# Designing a Nanobody Against a Pyridoxamine 5'-Phosphate Oxidase-Related FMN-Binding Protein

The target is the pyridoxamine 5'-phosphate oxidase-related FMN-binding protein from Actinomycetes, possibly one domain of it: MTEGERDRQLQVLDVDECYRLLATEQIGRLGVNAEHYPLIFPVNFALDGTTIVIRTDTGTKLSAADHANVTFEVDQIDRGTRAGWSVLVRGLAEEVTAEHRAELVERTRASGVEPWAPGEHGHWMRLIPQQISGRRIVPGRLPPAFEPAAYP

The starting binder is a nanobody, numbered like the target, straight along the chain: QVQLVESGGGLVQAGGSLRLSCAASRRLSSLNSVAWFRQAPGKEREFVAKILIELGYPTYGDSVKGRFTISRDNAEYLVYLQMDSLKPEDTAVYYCAAAKGGAFGPSPEEYDYWGQGTQVTVSS

Folding the sequences together gives this model.
């Protein structure tokens, strides 16, 4: 081990690590193009394999995401160490409704997404991944700072 | 249940190539990942390669990186392992394995279904 690596390090995460990190969280941020802006919404999610299942109750988010290319981001920042990670997924989102095949509807709903906020719980989306990437900042010696380059 | 059947093993000279096939009894889209493991006599199973089915994303063990290529077919029932620049150290029984969920690492314990194996022998 080299002692010359005293500064905070930026690690590029491989795909497996990105998915392992996603599996530890239940809330992410869905990015959509709507109303002439790139809008970002917090959403409850779970993984079904590499597919992201999202449960939502908003009309704007749902209509903008259905059959659209979207982004999905999850991060975790530890304030004490000023280190953390972020994972970004790019893919195609589709709502799953009763008109879809029964098997798809069942596995989507069985993914275990639990809404945390009170409200409507009637809409399910699947994000089919096309690209996934992630970064991690590991703790440095002293005093570590959160670098903007930790985000793509 | 998913059944996996390997084929394409055999005897080959060092420096040669082989292509292994793994036939799945169900569409690959019902699986999260398919992997190849190998086991030489007296050794533990070693991770060789895997492919995340939806992404088509391959991962390789260090000892085969650059020499082996994992891929899937367009019919979505077959996974291939192209093995080039073979060495005597590659001699082993090669197993196909699959997982419906998880399996984001090299651990054999993450895989739900296993084939019976195919022998690959590389002579010097």
């Amino acid at each position: 081990m080299t002692e010359g690596e005293r500064d905070r390090q930026l690690q590029v995460l491989d795909v497996d690590e990105c998915y392992r990190l996603l599996a530890t969280e239940q809330i992410g941020r869905l990015g959509v193009n709507a109303e002439h802006y790139p809008l970002i919404f917090p959403v409850n999610f779970a993984l079904d394999g590499t597919t992201i299942v999202i449960r939502t109750d908003t009309g704007t988010k749902l209509s903008a995401a259905d059959h659209a290319n979207v982004t999905f981001e999850v991060d975790q920042i530890d304030r004490g160490t000023r280190a953390g990670w972020s994972v970004l997924v790019r893919g195609l989102a589709e709502e799953v409704t009763a008109e879809h095949r029964a098997e798809l509807v069942e596995r989507t709903r069985a993914s275990g997404v639990e809404p945390w906020a009170p409200g409507e719980h009637g809409h399910w989306m699947r994000l089919i991944p096309q690209q996934i990437s992630g970064r991690r900042i590991v703790p440095g010696r002293l005093p570590p700072a959160f670098e903007p380059a930790a985000y793509p | 249940q998913v059944q996996l059947v390997e084929s394409g093993g055999g005897l080959v000279q060092a420096g040669g190539s082989l292509r292994l096939s793994c036939a799945a009894s169900r569409r690959l889209s019902s699986l999260n990942s398919v992997a190849w493991f190998r086991q030489a006599p007296g050794k533990e199973r070693e991770f060789v390669a895997k492919i995340l089915i939806e992404l088509g994303y391959p991962t390789y063990g260090d000892s085969v990186k650059g020499r082996f290529t994992i891929s899937r077919d367009n019919a979505e029932y077959l996974v291939y392992l192209q093995m080039d620049s073979l060495k005597p150290e590659d001699t082993a029984v090669y197993y196909c394995a699959a997982a419906k969920g998880g399996a984001f690492g090299p651990s054999p314990e993450e895989y739900d279904y296993w084939g019976q194996g195919t022998q690959v022998t590389v002579s010097s």

Every structure here, and every gain, loss or tie, is a computed estimate and not a measurement.

## The CDR3 aromatic and the middle of CDR2

The first design makes the swap F104H in CDR3, the nanobody's third binding loop. It likely makes a much looser binder than the starting nanobody, which is the current lead. In the lead, the binder's Phe104 rests against Asp16, Tyr19 and Thr50 of the target, and its backbone hydrogen-bonds to the target's Arg20. With histidine, the model no longer settles on a placement it trusts, so there are no new contacts to read. Histidine is still aromatic, but it is smaller and more polar than phenylalanine, which probably suits this contact less well. The starting nanobody remains the lead.

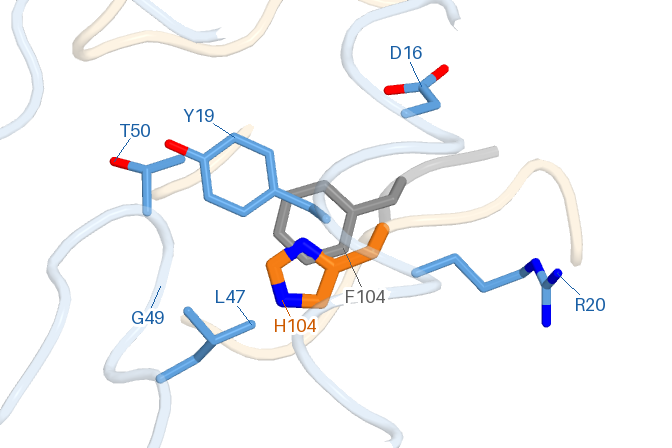
F104H in close-up, with the old side chain in gray, the new one in orange and the target's Asp16, Tyr19, Arg20, Leu47, Gly49 and Thr50 in blue. These views use one predicted model apiece and draw its polar contacts as dashes; the text goes by what most predictions agree on, which may be fewer bonds.

The next design turns to CDR2, the second loop, with L55D. For binding to the target, this swap is predicted to be very harmful. The binder's Leu55 sits against the target's Tyr19, Pro129 and Gln130, a mostly nonpolar set of neighbors. Aspartate is a little smaller than leucine and carries a negative charge, and the predicted complex loses its reliable placement. A likely reason is that a charged group gains little beside a tyrosine ring and a proline. The lead is unchanged.

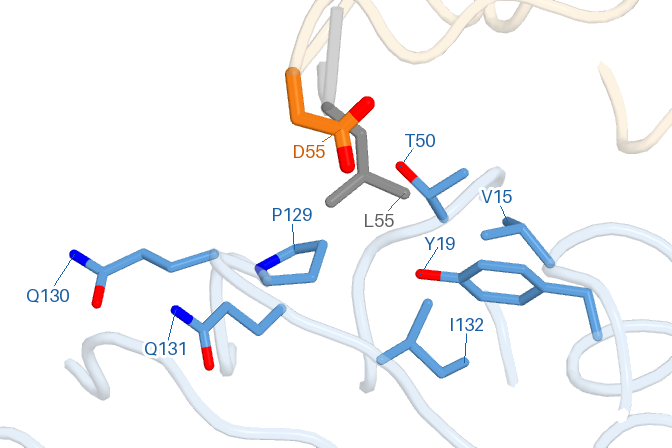
L55D laid onto the earlier design's pose, with the target's Val15, Tyr19, Thr50, Pro129, Gln130, Gln131 and Ile132.

## The CDR1 edge and the base of CDR2

Now S30W, in CDR1, the first loop. If you make this swap in the binder, predicted binding to the target goes up. Ser30 has no steady contact with the target. Trp30 lightly grazes the target's Glu103 and Arg107, so its own contact is modest. More happens next door: the binder's Arg26 now forms a salt bridge with the target's Glu103, while the binder's Arg27 comes near the target's Arg101, an unhelpful pairing of like charges. The gain plausibly reflects the new contacts at this edge outweighing that repulsion. S30W is carried forward, and the nanobody with Trp30 is now the current lead.

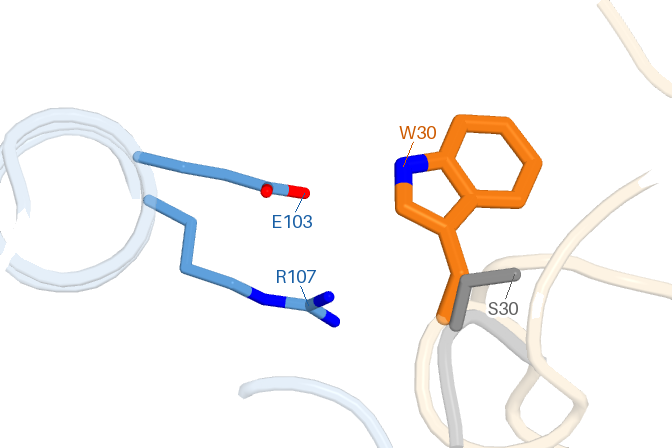
S30W in close-up, with the target's Glu103 and Arg107.

K50N changes a residue at the base of CDR2. One would expect this variant to bind the target far more weakly than the current lead. The binder's Lys50 makes a salt bridge with the target's Asp16. Asparagine is shorter and uncharged, so it cannot replace that charge pairing, and the model finds no dependable position for the variant. Losing the salt bridge is the simplest explanation. Lys50 stays.

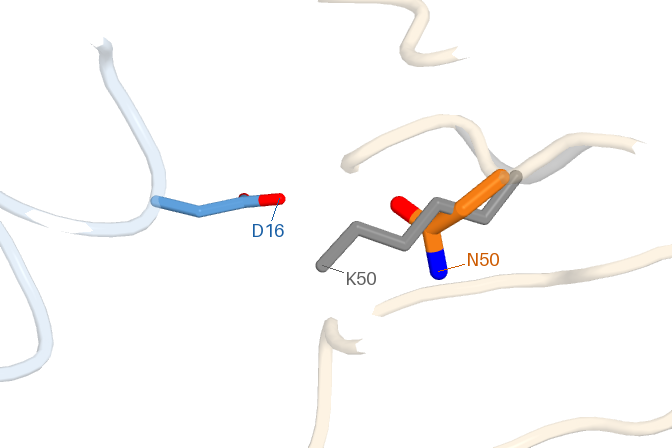
K50N laid onto the earlier design's pose, with the target's Asp16.

R26Q goes back to CDR1 and to the arginine that pairs with the target's Glu103. Scoring this swap suggests poorer binding to the target, by a plain margin though not a collapse. Gln26 has no lasting contact with the target. Glutamine is polar but neutral, so the salt bridge is gone, which probably accounts for the loss. The lead keeps Arg26.

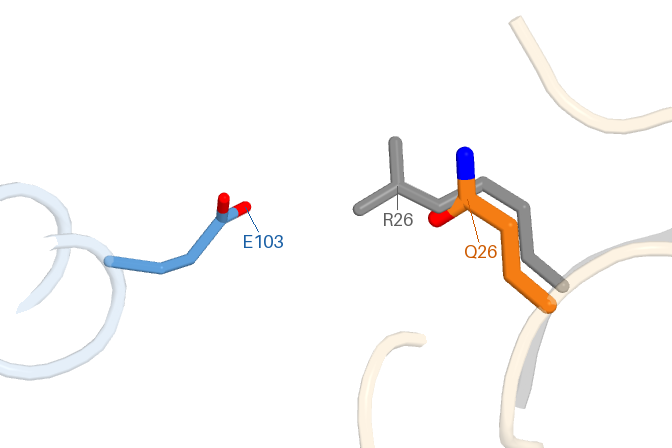
R26Q in close-up, with the target's Glu103.

## CDR2 positions 54 and 55

E54L replaces a charged CDR2 residue with a greasy one. With it in place, the target is predicted to be engaged about as well as by the current lead. Glu54 lies against the target's Ile128 and Pro129; Leu54 makes only light contact with Thr50, Thr51 and Pro129. Elsewhere, the binder's Trp30 and Lys100 both settle against the target's Arg107, Lys100 adds a backbone hydrogen bond to that same residue, and the like-charge approach of the binder's Arg27 to the target's Arg101 disappears. Perhaps these gains offset the thinner contact at position 54. The swap is not adopted on its own, and the lead still has Glu54.

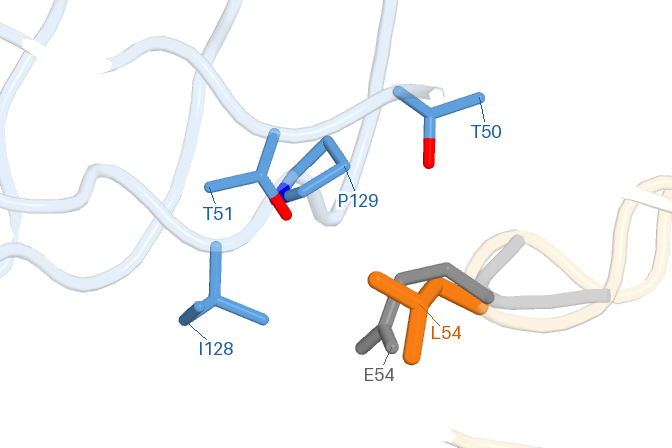
E54L in close-up, with the target's Thr50, Thr51, Ile128 and Pro129.

L55F returns to the leucine beside Tyr19, Pro129 and Gln130 of the target. It likely makes the binder much looser than the current lead. Phenylalanine is nonpolar too, so a loss of greasy character cannot be the reason. It is bulkier, however, and the model cannot place the variant with any assurance. The space around this side chain may simply be too tight for a ring. Leu55 stays.

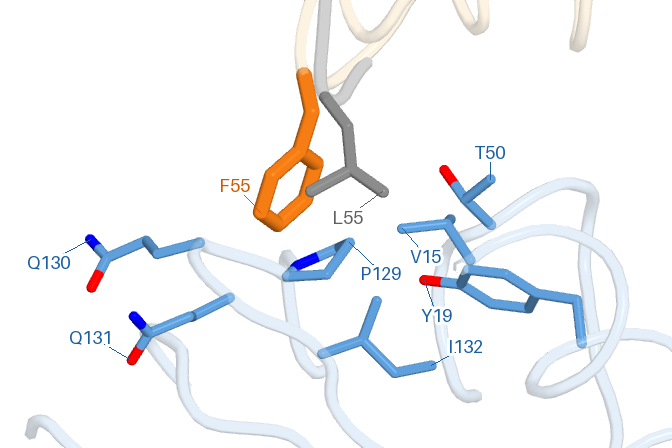
L55F laid onto the earlier design's pose, with the target's Val15, Tyr19, Thr50, Pro129, Gln130, Gln131 and Ile132.

## CDR1 and CDR3 in combination

The next design carries two swaps, W30R/F104Y. For binding to the target, the pair is predicted to be very harmful. In the lead, Trp30 grazes the target's Glu103 and Arg107, while Phe104 rests against Asp16, Tyr19 and Thr50. Neither replacement ends up in a placement worth interpreting. Arg30 would bring a positive charge near the target's Arg107, and Tyr104 would add a polar hydroxyl to the phenylalanine ring; either could hurt. Since the swaps were made together, the loss can't be assigned to one of them. The lead is unchanged.

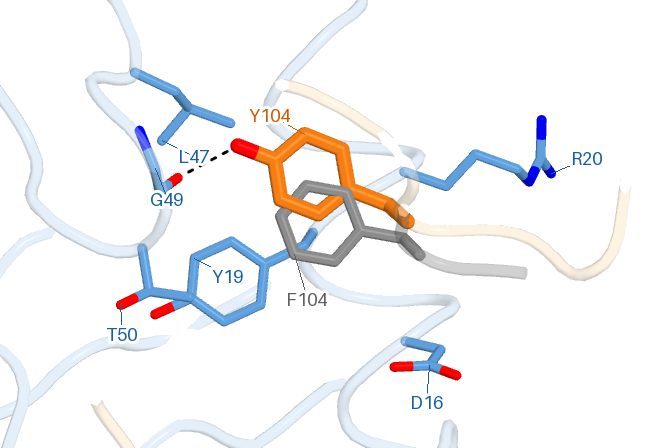
The F104Y part of W30R/F104Y, with the target's Asp16, Tyr19, Arg20, Leu47, Gly49 and Thr50.

E54L/G101R brings back the leucine at position 54 and adds an arginine in CDR3. If you make this double swap, predicted binding to the target goes up. Leu54 again makes only light contact with Thr50, Thr51 and Pro129. Gly101 has no steady contact with the target, whereas the binder's Arg101 forms a salt bridge with the target's Asp48, at the price of sitting near the like-charged Arg107. Lys100 also gains its contacts with the target's Arg107, as it did with E54L alone. Because E54L by itself was predicted to be roughly neutral, the arginine probably supplies much of the gain, though G101R was never tried alone. Both swaps are carried forward, and this is the new current lead.

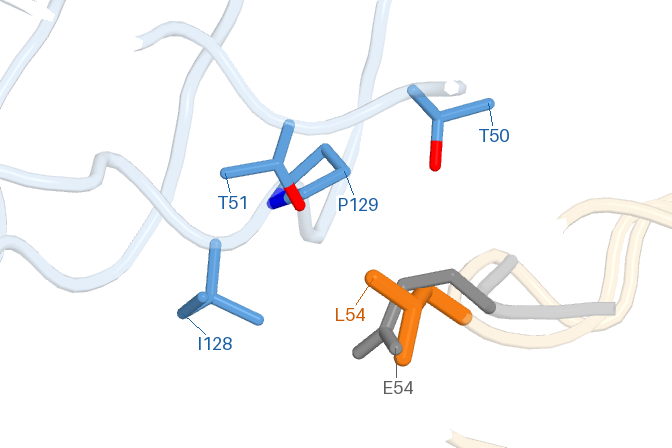
The E54L part of E54L/G101R, with the target's Thr50, Thr51, Ile128 and Pro129.

## The CDR3 tip

R101W tests that new arginine. One would expect the variant to bind the target far more weakly than the current lead. Arg101 of the binder pairs with the target's Asp48; tryptophan is large, aromatic and uncharged, so it cannot form that salt bridge. The predicted pose also stops being reliable. Lost charge pairing, added bulk or both may be to blame. Arg101 stays.

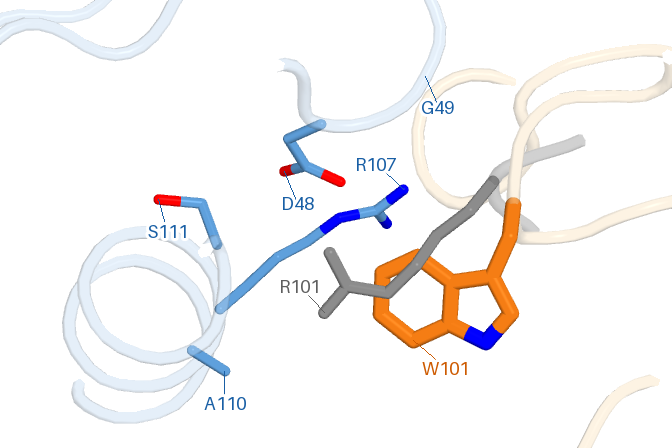
R101W laid onto the earlier design's pose, with the target's Asp48, Gly49, Arg107, Ala110 and Ser111.

## Two greasy contacts at once

L55V/F104L trims two nonpolar side chains, one in CDR2 and one in CDR3. Scoring the pair suggests much poorer binding to the target. Leu55 covers Tyr19, Pro129 and Gln130, and Phe104 covers Asp16, Tyr19 and Thr50, so both touch the target's Tyr19. Valine is smaller than leucine, and leucine lacks the aromatic ring of phenylalanine. Both replacements remain greasy, which hints that size and shape matter here as well as polarity. The model offers no trustworthy contacts for either, and the two effects cannot be separated. The lead keeps both original residues.

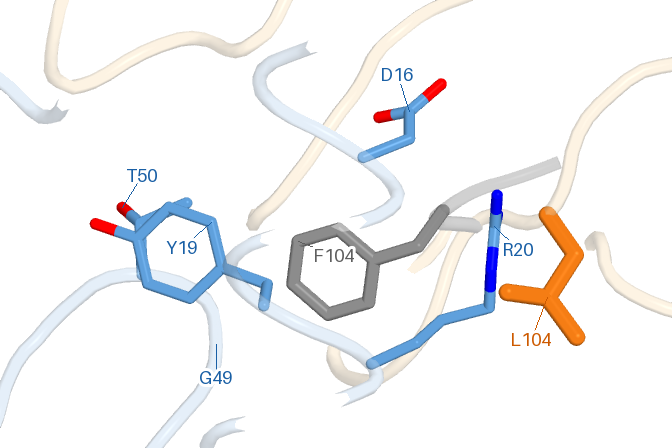
The F104L part of L55V/F104L, laid onto the earlier design's pose, with the target's Asp16, Tyr19, Arg20, Gly49 and Thr50.

## CDR1 positions 32 and 33, and their CDR3 neighbor

N32D is a small change in CDR1. With it in place, the target is predicted to be engaged worse than by the current lead. Asn32 lies against the target's Gly49, and its side chain hydrogen-bonds to the backbone of Thr50. Asp32 is modelled with the very same contacts, so they do not explain the drop. What does change is the charge: aspartate is negative where asparagine is neutral, and that may be unwelcome here. Asn32 stays.

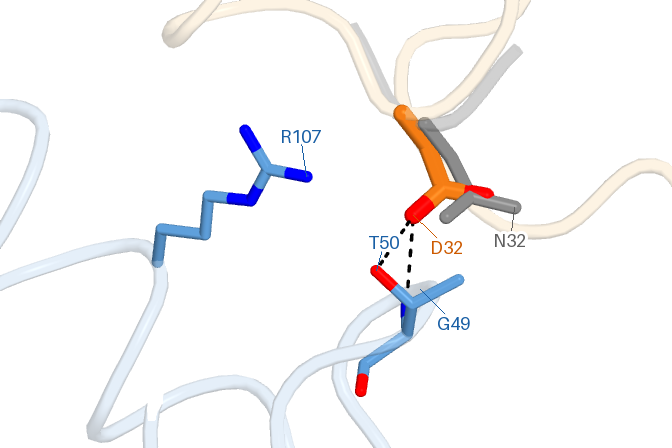
N32D in close-up, with the target's Gly49, Thr50 and Arg107.

N32T tries a neutral replacement at the same position. It likely makes the binder neither tighter nor looser than the current lead. Thr32 still rests against Gly49 but loses the hydrogen bond to the backbone of Thr50. That bond therefore seems to contribute little to the prediction, or its loss is made up in some way the contacts don't show. With no clear gain, the lead keeps asparagine.

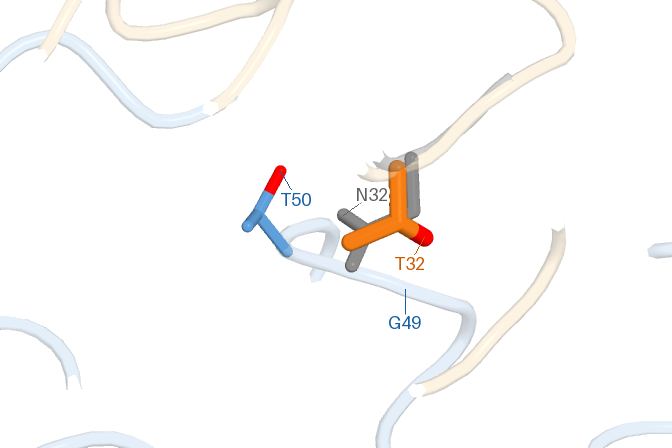
N32T in close-up, with the target's Gly49 and Thr50.

K100P moves to CDR3, beside Arg101 of the binder. For binding to the target, the swap is predicted to be inconsequential. Lys100 lies against the target's Arg107 and also makes a backbone hydrogen bond to it. Pro100 keeps the backbone bond and loses the side-chain contact. Lysine and arginine are both positively charged, so giving up that contact may cost little. The lead keeps Lys100.

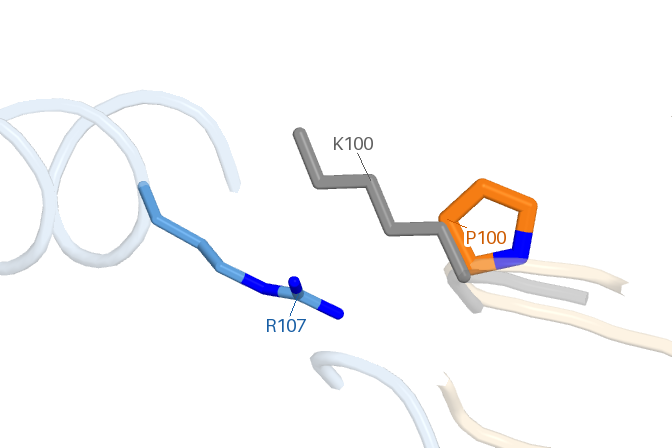
K100P in close-up, with the target's Arg107.

S33A removes a single hydroxyl from CDR1. If you make this swap, predicted binding to the target goes up. Neither Ser33 nor Ala33 has a steady contact with the target, so the contacts give no reason for the gain. Any benefit is presumably indirect, perhaps through the binder's own packing. S33A is carried forward, and the nanobody with Ala33 becomes the current lead.

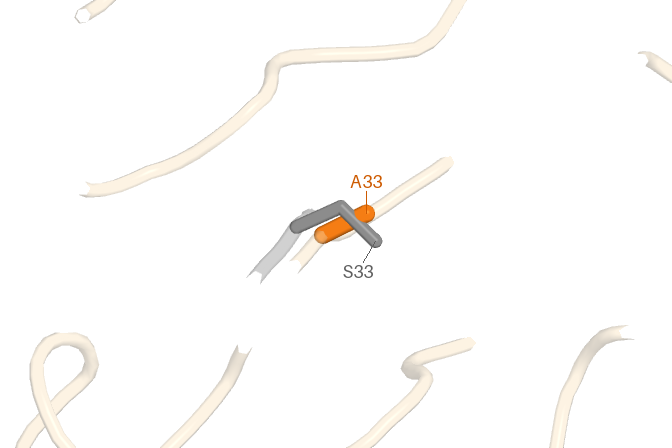
S33A in close-up, with no target residue near enough to be drawn.

W30R/A33D changes two CDR1 positions together. One would expect this variant to bind the target far more weakly than the current lead. In that lead, Trp30 lies against the target's Glu103 and Arg107 and makes a backbone hydrogen bond to Arg107, while Ala33 touches nothing on the target. The model has no dependable placement for either new residue. Arginine gives up tryptophan's broad aromatic surface and puts a positive charge near the target's Arg107, while aspartate adds a negative charge at position 33. Either might do the damage, and the pair doesn't say which. Neither swap is kept.

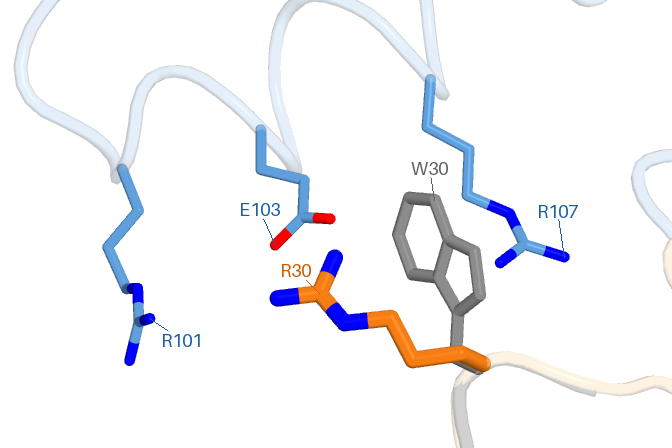
The W30R part of W30R/A33D, laid onto the earlier design's pose, with the target's Arg101, Glu103 and Arg107.

## The best design

The overall best is the nanobody with S30W, S33A, E54L and G101R, predicted to be far better than the start: QVQLVESGGGLVQAGGSLRLSCAASRRLSWLNAVAWFRQAPGKEREFVAKILILLGYPTYGDSVKGRFTISRDNAEYLVYLQMDSLKPEDTAVYYCAAAKRGAFGPSPEEYDYWGQGTQVTVSS

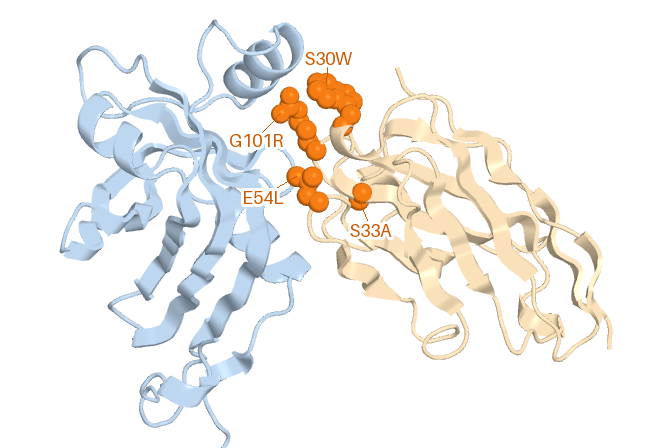
The whole final complex, with the target in pale blue, the binder in pale orange and the side chains that differ from the start as orange spheres.

## What this target wants from a binder

The predictions favor a greasy center with charge pairs around it. At the center, keep Leu55 and Phe104 of the binder, which share the target's Tyr19. Aspartate and phenylalanine both fail badly at position 55, and so does valine, though only alongside a second swap. At 104, histidine fails alone, while tyrosine and leucine fail in combinations. The predictions therefore favor leucine and phenylalanine specifically, not just any nonpolar side chain.

Around that center, match the target's acidic residues with positive side chains: Lys50 for Asp16, Arg26 for Glu103 and Arg101 for Asp48. Replacing any of these with a neutral residue lowers the prediction, severely at 50 and 101.

At position 30, tryptophan is favored over serine beside Glu103 and Arg107. Arginine appears only in failing pairs, so it is a poor bet there without being clearly at fault.

Some positions are more forgiving. Position 32 accepts asparagine or threonine but not aspartate, 100 accepts lysine or proline, and 54 accepts glutamate or leucine. Alanine is favored over serine at 33 for reasons the contacts don't reveal. Leu52, against the target's Thr50, and Tyr57, against its Val15, also belong to the interface, but no replacement was tried at either.

Above all, avoid adding negative charge in CDR1 or at position 55. Aspartate does poorly at 32 and 55, and the pair that places it at 33 does too. Be equally wary of resizing the side chains that meet Tyr19.